The HTH domain-containing protein from Enterobacteriaceae posed a problem of mixed chemistry. Its largely helical site set long, positively charged arginines among threonines, tyrosines and aliphatic side chains, so the binder, an antibody Fv, faced charged, polar and greasy surfaces in a small area. All structures and outcomes here were computed, not measured.

Target sequence: MAPSSRSRSAERLVDIIIALHRDGNVTRSDLMQKFGITERTVYRDLQALSPIIEHDGKGQYQLLPAYQQNRCTHCPEVNGEAAQE

Starting Fv: VH: QVQLVQSGAEVKKPGASVKVSCKASGYTSNSYEWSWVRQAPGQGIEWMGWIYANDGSTNYAQKVQGRVTMTTDRSTSTAYMDLRSLRSDDTAVYYCARSDSASTTASDYDYFMEVWGQGTTVTVSS VL: DVVMTQSPLSLPVTLGQPASISCRSSQSLLGDDGYDSLNWFQQRPGQSPRRLIYKSSKRSSGVPDRFSGSGSGTDFTLKISRVEAEDVGFYYCMQDNDDTETFGGGTKVEIK

Backbone model:
């Protein structure tokens, strides 16, 4: 089934999160190439992920430290509070 | 709710520079995109550029490329637009705009320009 | 460069009657997310612009339901089902489907 435009965006955001967990970081160019999308769309996707990602100052994006531990792969978002579960 | 407050009106001579500020208050995020537009007297809206606050990436309209610099100060939630080598046709009201919230719902995040500053009149005259 | 063409440039309207504004782009605005990246803004006299519609047909928060957007690809329409006095002002379409933001020339709405 072809997903709606809203569903396609949600699937792409999920795929970006998976890539961040798997690879540790991503660049805008990587995302543009992987999804066949414009740089503007990449910035907007990264803005939607802003609660859980950071820019490293060198053109790479990575998960905030609170989300890098792999122990909470299906937990609610953690905003830097002590969420040792 | 986010509010954008811009710096006051400026009168400049040709060849000078102007730096307009736009301060956000209320809920803010370090990843918002800031847009700058201007509106010459009696004319429509012209886009000048955007800056992505998270990494400082910018894109400028061709008409002002080389004369404009957009920056942000994330600690004060303030965006700046610096326009150099002013000409009389730079006389306009300058607006900043950005999204009201993080728009983090996956199904309906906005692109931006939901909240606008009050405008800053820049007059360039000899 | 994307060119945005609005019509009409001036739209005198009668209170309580419908009004319609057209916007055409030189390129398709269908974005990578499957939405048309077309926005509508209202600027009342002496005020900053206000977003009415985004993604061609979605109303911004607080916008009355008498405003609706439609269209796809290159042709878009803003409709006001029943014009009210506070609807006087300028209306602009804007595309953000590429790395730029391009506004239409504007449409002045005024009461006959």
């Amino acid at each position: 089934m072809a997903p709606s435009s809203r569903s396609r965006s949600a699937e792409r955001l999920v795929d970006i999160i998976i890539a961040l967990h798997r690879d540790g970081n991503v660049t805008r160019s990587d995302l543009m190439q992987k999804f066949g999308i414009t740089e503007r769309t990449v910035y907007r996707d990264l803005q939607a992920l802003s609660p859980i990602i950071e820019h490293d100052g060198k053109g790479q994006y990575q998960l905030l430290p609170a989300y890098q531990q792999n122990r909470c792969t299906h937990c609610p978002e953690v905003n830097g509070e002590a969420a040792q579960e | 709710q986010v509010q954008l407050v811009q710096s006051g009106a400026e009168v400049k001579k040709p060849g000078a520079s102007v730096k307009v500020s736009c301060k956000a208050s209320g809920y803010t995020s370090n990843s918002y995109e800031w847009s700058w537009v201007r509106q010459a007297p009696g004319q429509g809206i012209e886009w000048m550029g955007w800056i992505y606050a998270n990494d400082g990436s910018t894109n400028y309209a061709q008409k002002v490329q080389g004369r404009v610099t957009m920056t942000t100060d994330r600690s004060t939630s303030t965006a700046y637009m610096d326009l150099r080598s002013l000409r009389s046709d730079d006389t306009a009201v300058y607006y900043c705009a950005r999204s009201d919230s993080a728009s983090t719902t996956a199904s309906d995040y906005d692109y931006f320009m939901e909240v606008w500053g009050q405008g800053t009149t820049v007059t360039v005259s000899s | 460069d994307v060119v945005m063409t609005q019509s009409p440039l001036s739209l005198p309207v009668t209170l309580g009657q419908p009004a319609s504004i057209s916007c055409r782009s030189s390129q398709s605005l269908l974005g990578d997310d499957g939405y048309d990246s077309l926005n509508w803004f209202q600027q009342r006299p002496g005020q900053s612009p206000r977003r009415l519609i985004y993604k061609s047909s979605k109303r911004s928060s607080g916008v009355p339901d008498r405003f609706s957007g439609s269209g796809s690809g290159t042709d878009f329409t803003l409709k006001i089902s029943r014009v009210e006095a506070e609807d006087v002002g300028f209306y602009y379409c804007m595309q953000d489907n590429d790395d730029t933001e391009t506004f239409g020339g504007g449409t002045k709405v005024e009461i006959k």

Numbering runs sequentially along each chain rather than by an antibody scheme. Binder residues are marked heavy-chain or light-chain, and the parent is the best design going into each step.

## Step 1: CDR-H1, H3 and L3

Heavy-chain S31A/Y109H with light-chain D99E was predicted to bind on par with the parent, the starting Fv. Neither could be placed reliably on the target, so there were no contacts to compare. The parent stayed.

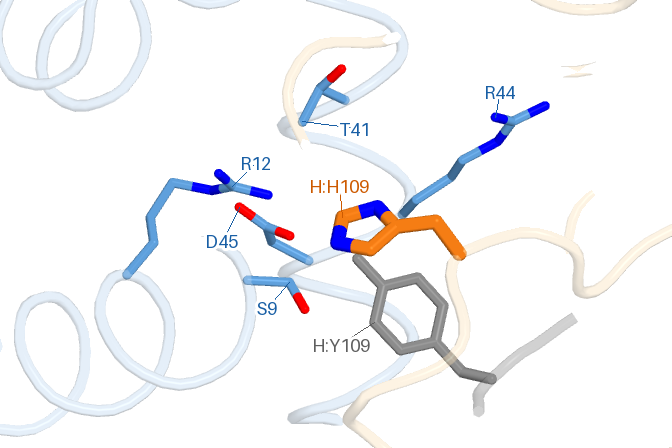
Heavy-chain Y109H near target Arg12 and Arg44, with the old binder laid onto the new pose, the old side chain gray, the new one orange and target residues blue. Only one of the repeated predictions is pictured each time, with dashes for its possible hydrogen bonds; some don't hold up in repeat predictions, and the text doesn't count them.

## Step 2: CDR-H2 and L1

Heavy-chain N54Q with light-chain D32F destabilized the modelled complex and was dropped. The replacements lengthened an amide and traded an acid for a ring, but with the binding mode still unresolved, no contact explained the loss.

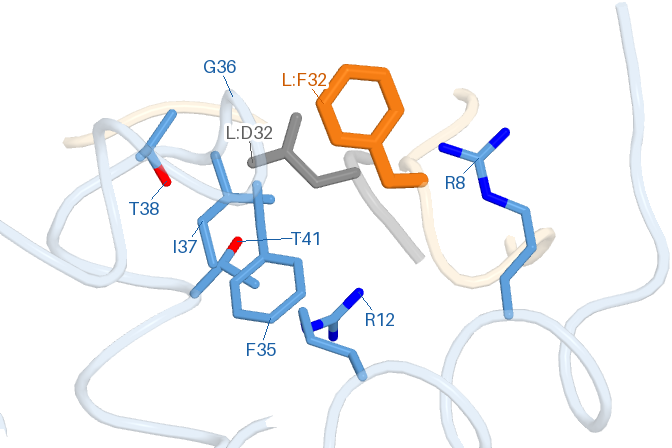
Light-chain D32F with target Ile37, Thr38 and Thr41.

## Step 3: Acids in CDR-H2

Heavy-chain D55E/S57D outperformed the parent in predicted binding and was carried forward. A defined pose emerged. Heavy-chain Glu55 lay against target Tyr43, His55 and Tyr61 and hydrogen-bonded to Tyr61. Heavy-chain Asp57 formed a salt bridge with target Arg28 and rested on Tyr43, hydrogen-bonding to it as well. Carboxylates suit both arginine and tyrosine hydroxyls, and the longer glutamate probably added reach, though neither replacement was tested alone.

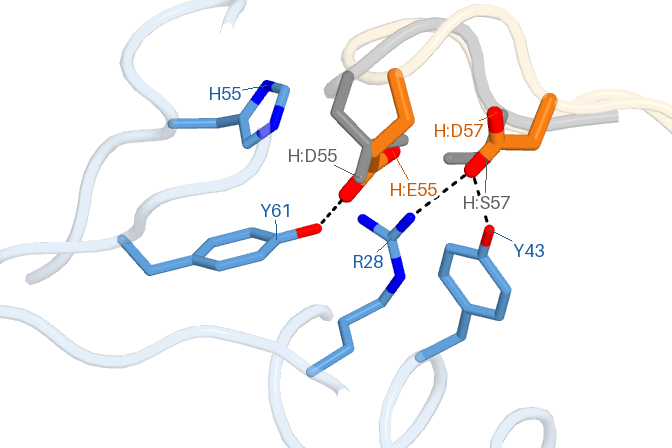
Heavy-chain D55E/S57D with target Arg28, Tyr43, His55 and Tyr61.

## Step 4: Heavy-chain 55 and 112

For heavy-chain E55S/F112Y, the prediction was weaker binding, and the parent stayed. The pose became uncertain again. Serine was probably too short to reach the target rings as heavy-chain Glu55 had, but the hydroxyl added to heavy-chain Phe112, which had only grazed target Arg44, could also have interfered.

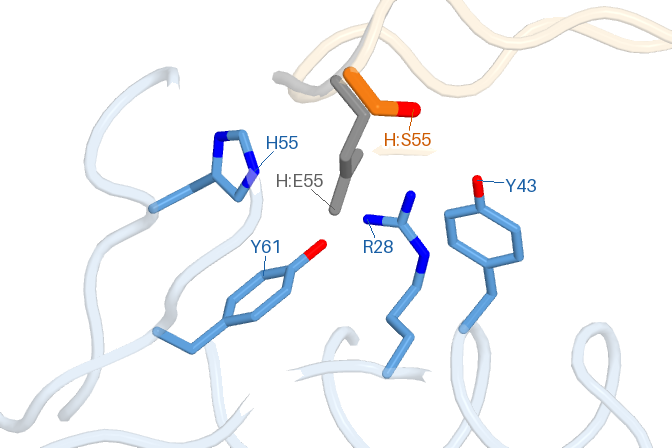
Heavy-chain E55S with target Tyr43, His55 and Tyr61.

## Step 5: Heavy-chain 57 and 103

Heavy-chain D57S/S103L was expected to bind more weakly than the parent and was set aside. Heavy-chain Ser57 kept the contacts with target Tyr43 but lost the salt bridge to Arg28, while heavy-chain Leu103 found target Ala48 and Pro51. The pose shifted: heavy-chain Asn54 engaged target His55 and Tyr61, and light-chain Asp32 lost a hydrogen bond to target Thr38. The new contacts apparently did not repay those losses.

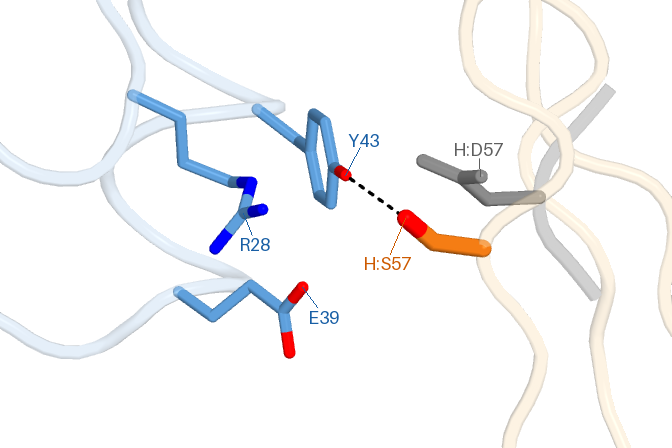
Heavy-chain D57S with target Arg28, Glu39 and Tyr43.

## Step 6: Larger side chains in CDR-L1

Light-chain G31K/D32Y gave a loss in predicted binding and was not kept. In the parent, light-chain Gly31 made no lasting contact, but Asp32 nestled against target Ile37 and Thr41, hydrogen-bonding to the Thr38 backbone and both threonine side chains. The variant had no dependable pose. Tyrosine likely fitted that polar niche poorly, and lysine brought positive charge toward an arginine-rich surface.

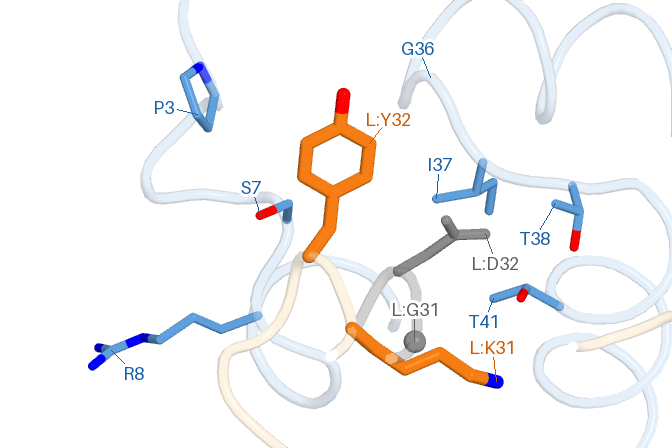
Light-chain G31K/D32Y with target Arg8, Ile37, Thr38 and Thr41.

## Step 7: Heavy-chain 31 and 99

Heavy-chain S31A/S99T left the modelled stability about the same, and the parent stayed. Heavy-chain Ala31 sat closer against target Gln47 than serine had, while heavy-chain position 99 went from a backbone hydrogen bond with Gln47 to a glancing contact. These small changes may have cancelled.

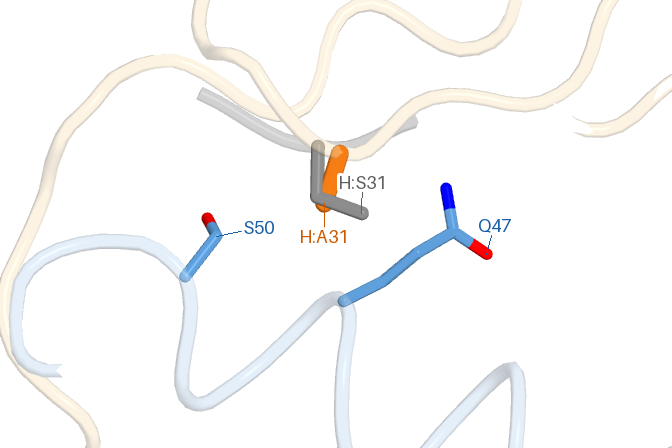
Heavy-chain S31A with target Gln47 and Ser50.

## Step 8: Heavy-chain 105 and 109

Heavy-chain T105L/Y109D far outperformed the parent in predicted binding and took its place. Heavy-chain Leu105 made a hydrophobic contact with target Leu13, where threonine had held nothing. Heavy-chain Asp109 gave up the tyrosine's faint contacts with target Leu13 and Ala48. Elsewhere, heavy-chain Asp108 reached target Arg6, and light-chain Asp33 met target Ser5 and formed a salt bridge with Arg12. Hydrophobic burial, extra negative charge and a better-seated loop could each have contributed.

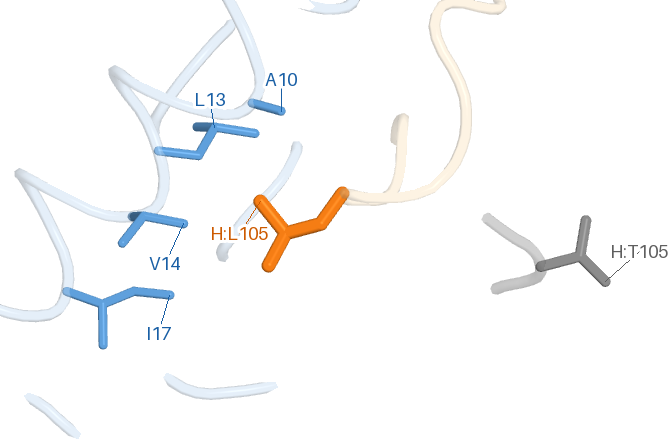
Heavy-chain T105L with target Ala10, Leu13, Val14 and Ile17, the old binder laid onto the new pose.

## Step 9: Heavy-chain 33, 107 and 108

For heavy-chain E33A/S107T/D108E, the prediction was much weaker binding, so the parent stayed. Heavy-chain Glu33 had formed salt bridges with target Arg40 and Arg44, which alanine could not replace. Heavy-chain Trp50 and Tyr52 also lost their hold on Arg40, although Phe112 moved against it. Heavy-chain Thr107 only skimmed target Leu13, and heavy-chain Glu108 let go of target Arg6. Removing the acid that paired with the arginines was the likeliest cause.

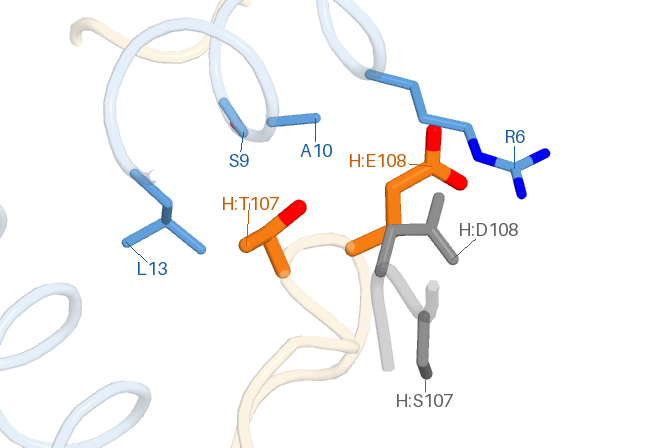
Heavy-chain S107T/D108E with target Arg6, Ser9, Ala10 and Leu13.

## Step 10: Amides at heavy-chain 57 and 105

Heavy-chain D57Q/L105N was expected to bind far more weakly and was discarded. Heavy-chain Gln57 still leaned on target Tyr43 but lost the hydrogen bond to it and the salt bridge to Arg28. Heavy-chain Asn105 no longer held target Leu13. In a shifted pose, heavy-chain Glu55 took over those polar bonds, while heavy-chain Tyr52 and light-chain Asp32 lost contacts. Neutral amides seemed poor substitutes for an acid and a leucine, though their separate costs remained unknown.

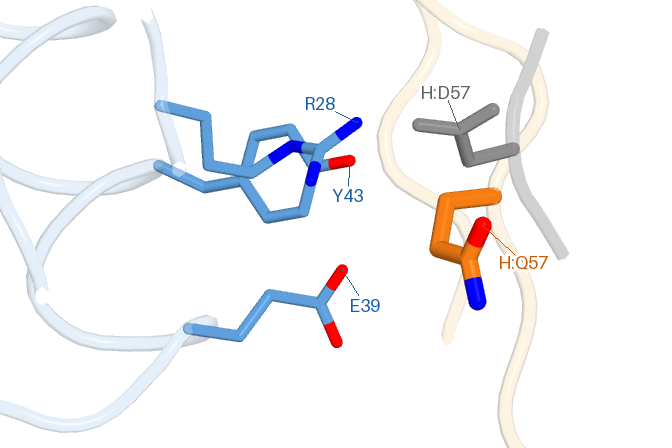
Heavy-chain D57Q with target Arg28, Glu39 and Tyr43.

## Step 11: Arginine and aromatic rings

Heavy-chain Y32R/D108Y with light-chain D32F produced a large loss in predicted binding and was dropped. Heavy-chain Arg32 kept the tyrosine's contact with target Gln47, and heavy-chain Tyr108 left target Arg6 for Ser9, Leu13 and Ala48. Light-chain Phe32 touched target Ile37 and Thr38 but could not reproduce the aspartate's hydrogen bonds, and light-chain Asp33 lost target Ser5 and Arg12. All three replacements also made the binder more positive, probably a liability against this site.

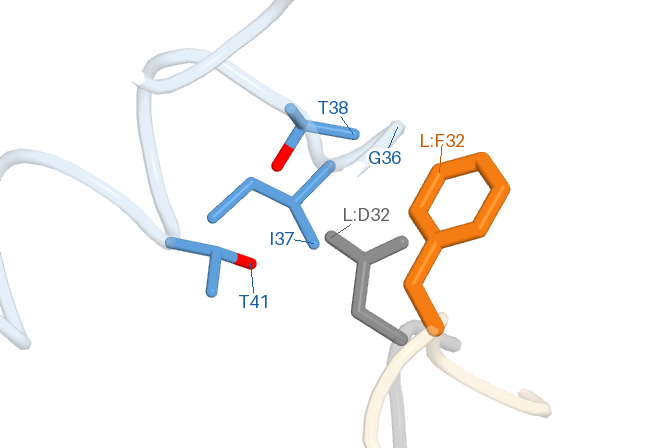
Light-chain D32F with target Gly36, Ile37, Thr38 and Thr41.

## Step 12: CDR-H3 and L3

Heavy-chain A106L/D108L with light-chain E101D stabilized the modelled complex and became the parent. Heavy-chain Leu108 settled against target Ala10 instead of Arg6, while heavy-chain Leu106, like the alanine before it, found no lasting partner. Light-chain Asp101 preserved the salt bridge to target Arg40, though light-chain Thr100 lost its backbone hydrogen bond there. The new nonpolar contact was a plausible source of the gain, but it was not isolated.

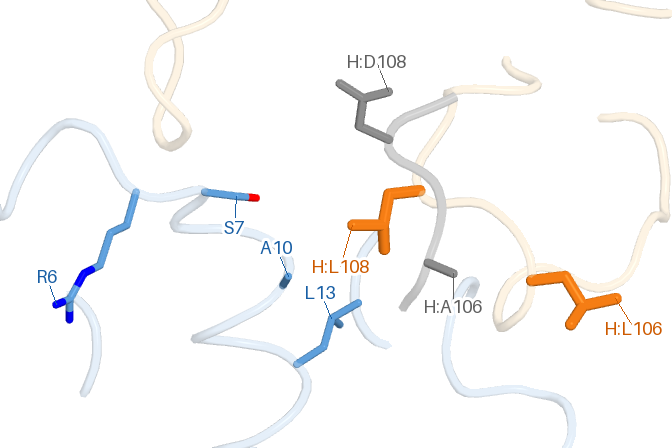
Heavy-chain A106L/D108L with target Arg6, Ser7, Ala10 and Leu13.

## Step 13: CDR-H2 and L3

Heavy-chain Y52M with light-chain D99E matched the parent in predicted binding and was not adopted. Heavy-chain Met52 kept the contact with target Tyr43 but lacked the tyrosine's hydrogen bond to Arg40. Light-chain position 99, formerly at the edge of target Arg40, now put its negative charge near target Glu39. Heavy-chain Tyr32 gained contact with target Gln47 as heavy-chain Glu33 lost its backbone bond there. Together these changes seemed to cost little.

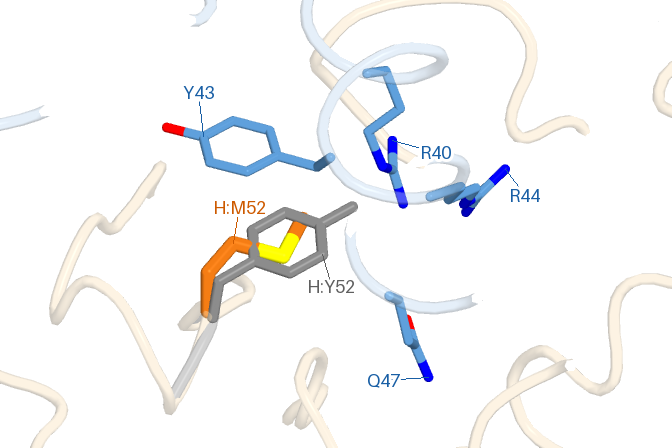
Heavy-chain Y52M with target Arg40, Tyr43, Arg44 and Gln47.

## Step 14: CDR-H2, H3 and L1

For heavy-chain Y52M/A102I with light-chain Y35D, predicted binding was essentially unchanged, and the parent stayed. Heavy-chain Met52 again kept target Tyr43 and lost Arg40, and heavy-chain Ile102 made no stable contact. Light-chain Asp35 gained a hydrogen bond to target Ser5, and light-chain Asp33 a backbone bond to target Arg8, with no net benefit. The hydroxyl of heavy-chain Tyr52 thus appeared dispensable.

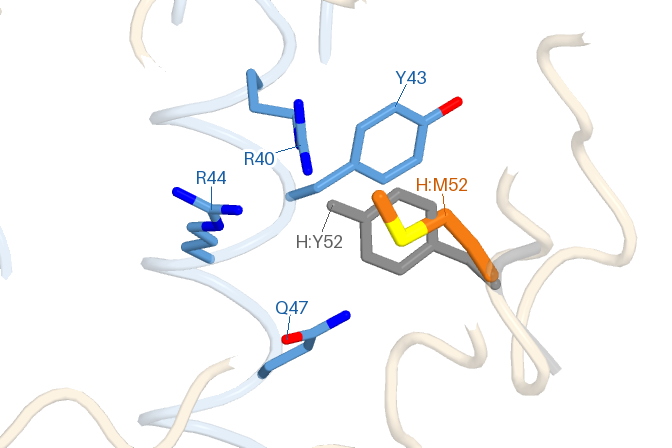
Heavy-chain Y52M with target Arg40, Tyr43, Arg44 and Gln47.

## Step 15: Light-chain 32 and 99

Light-chain D32I/D99E was expected to bind far more weakly than the parent and was set aside. Light-chain Ile32 retained target Ile37 and made a backbone hydrogen bond to Arg8, but the bonds to Thr38 and Thr41 vanished. Light-chain Glu99 only brushed target Thr38, Glu39 and Arg40. Since D99E had been tolerated in other combinations, the lost threonine bonds were the stronger suspect.

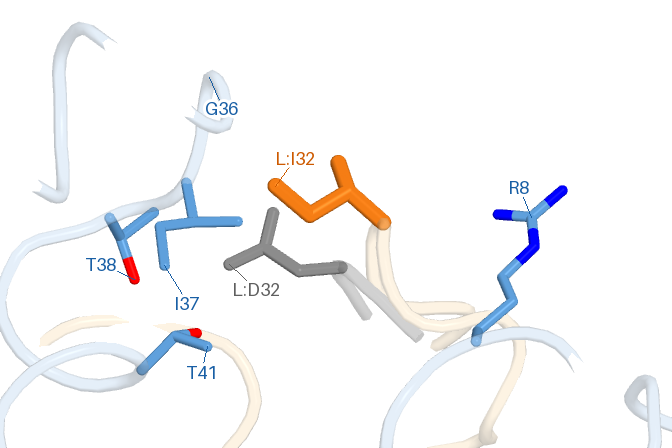
Light-chain D32I with target Arg8, Ile37, Thr38 and Thr41.

## Step 16: Heavy-chain 31 and 107

Heavy-chain S31A/S107T came out level with the parent in predicted binding and was not kept. Heavy-chain position 31 lost its marginal contact with target Gln47 and Ser50, and heavy-chain position 107 held nothing before or after. Both appeared peripheral.

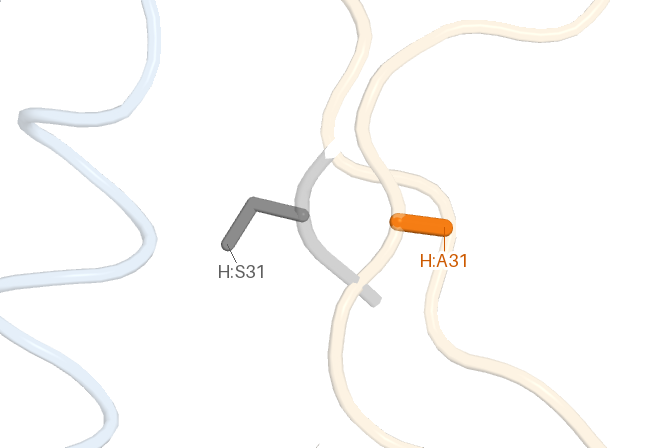
Heavy-chain S31A, with the old binder laid onto the new pose and no target residue close enough to draw.

## Step 17: CDR-H3, L1 and L3

Heavy-chain F112T with light-chain D33Y/T100A destabilized the modelled complex and was dropped. Heavy-chain Thr112 scarcely reached target Arg44, which the phenylalanine ring had lain against. Light-chain Tyr33 exchanged the salt bridge to target Arg12 for close contact with Arg12 and Thr41 and a hydrogen bond to Asp45. Light-chain Ala100 lost a faint contact with target Arg40. Although light-chain Asp96 gained a backbone bond to target Arg44, the lost charge pair and ring contact probably mattered more.

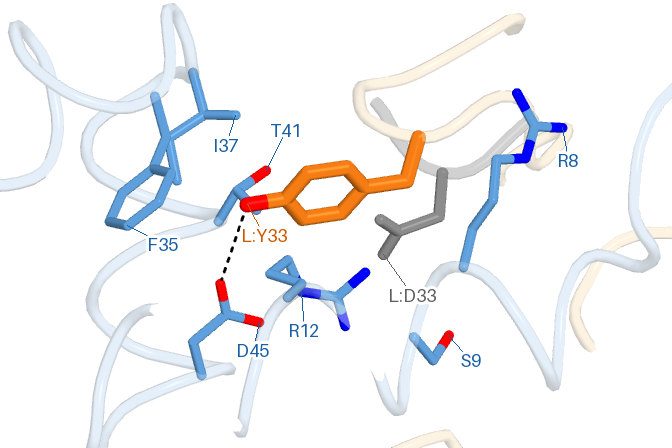
Light-chain D33Y with target Arg12, Thr41 and Asp45.

## Step 18: CDR-H1 and L1

Heavy-chain S31A with light-chain D32I underperformed the parent in predicted binding, and the parent stayed. Heavy-chain Ala31 grazed target Gln47 and Ser50 just as serine had. Light-chain Ile32 lost the threonine hydrogen bonds and made only loose contact with target Arg8 and Phe35 through Ile37. Every earlier set containing S31A had been neutral, which again implicated the missing aspartate.

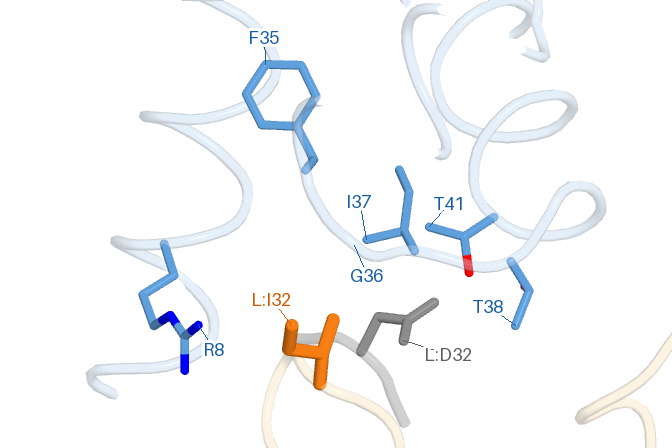
Light-chain D32I with target Arg8, Phe35, Ile37, Thr38 and Thr41.

## What the predictions favored

The best design came from step 12 and carried heavy-chain D55E/S57D/T105L/A106L/D108L/Y109D with light-chain E101D. Its predicted binding was far better than that of the starting Fv, though the modelled interface was only moderately certain.

Final Fv: VH: QVQLVQSGAEVKKPGASVKVSCKASGYTSNSYEWSWVRQAPGQGIEWMGWIYANEGDTNYAQKVQGRVTMTTDRSTSTAYMDLRSLRSDDTAVYYCARSDSASTLLSLDDYFMEVWGQGTTVTVSS VL: DVVMTQSPLSLPVTLGQPASISCRSSQSLLGDDGYDSLNWFQQRPGQSPRRLIYKSSKRSSGVPDRFSGSGSGTDFTLKISRVEAEDVGFYYCMQDNDDTDTFGGGTKVEIK

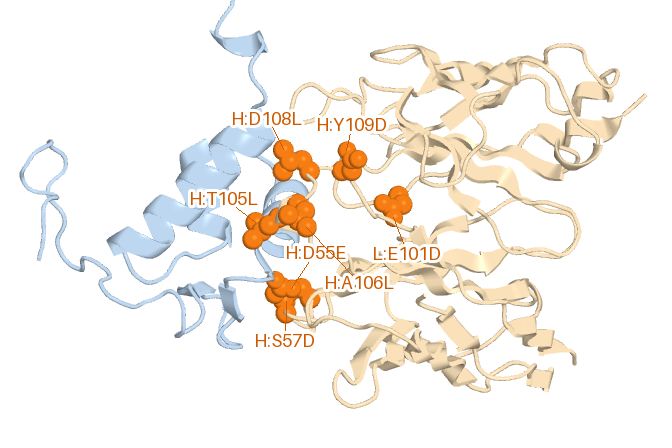
The final complex, with the target pale blue, the binder pale orange and side chains that differ from the start as orange spheres.

The predictions favored carboxylates facing the target's arginines: heavy-chain Glu33 at Arg40 and Arg44, heavy-chain Asp57 at Arg28, and light-chain Asp33, Asp96 and Asp101 at Arg12, Arg44 and Arg40, respectively. Acids also served as hydrogen-bond acceptors, with heavy-chain Glu55 at target Tyr61 and light-chain Asp32 at target Thr38 and Thr41. Every variant that put an aromatic or aliphatic side chain at light-chain position 32 fared worse.

Nonpolar side chains completed the modelled interface. Heavy-chain Trp50 and Phe112 lay against target Arg40 and Arg44, and heavy-chain position 52 covered target Tyr43 with either tyrosine or methionine. Leucine suited heavy-chain positions 105 and 108, the latter at target Ala10. Leu105 ended against target Pro51 rather than Leu13, so its exact partner was uncertain.

Because replacements always came in groups, these assignments remained inferences. The predictions argued against neutralizing the paired acids, adding positive charge, or trading the hydrogen bonds at the target's threonines for hydrophobic bulk.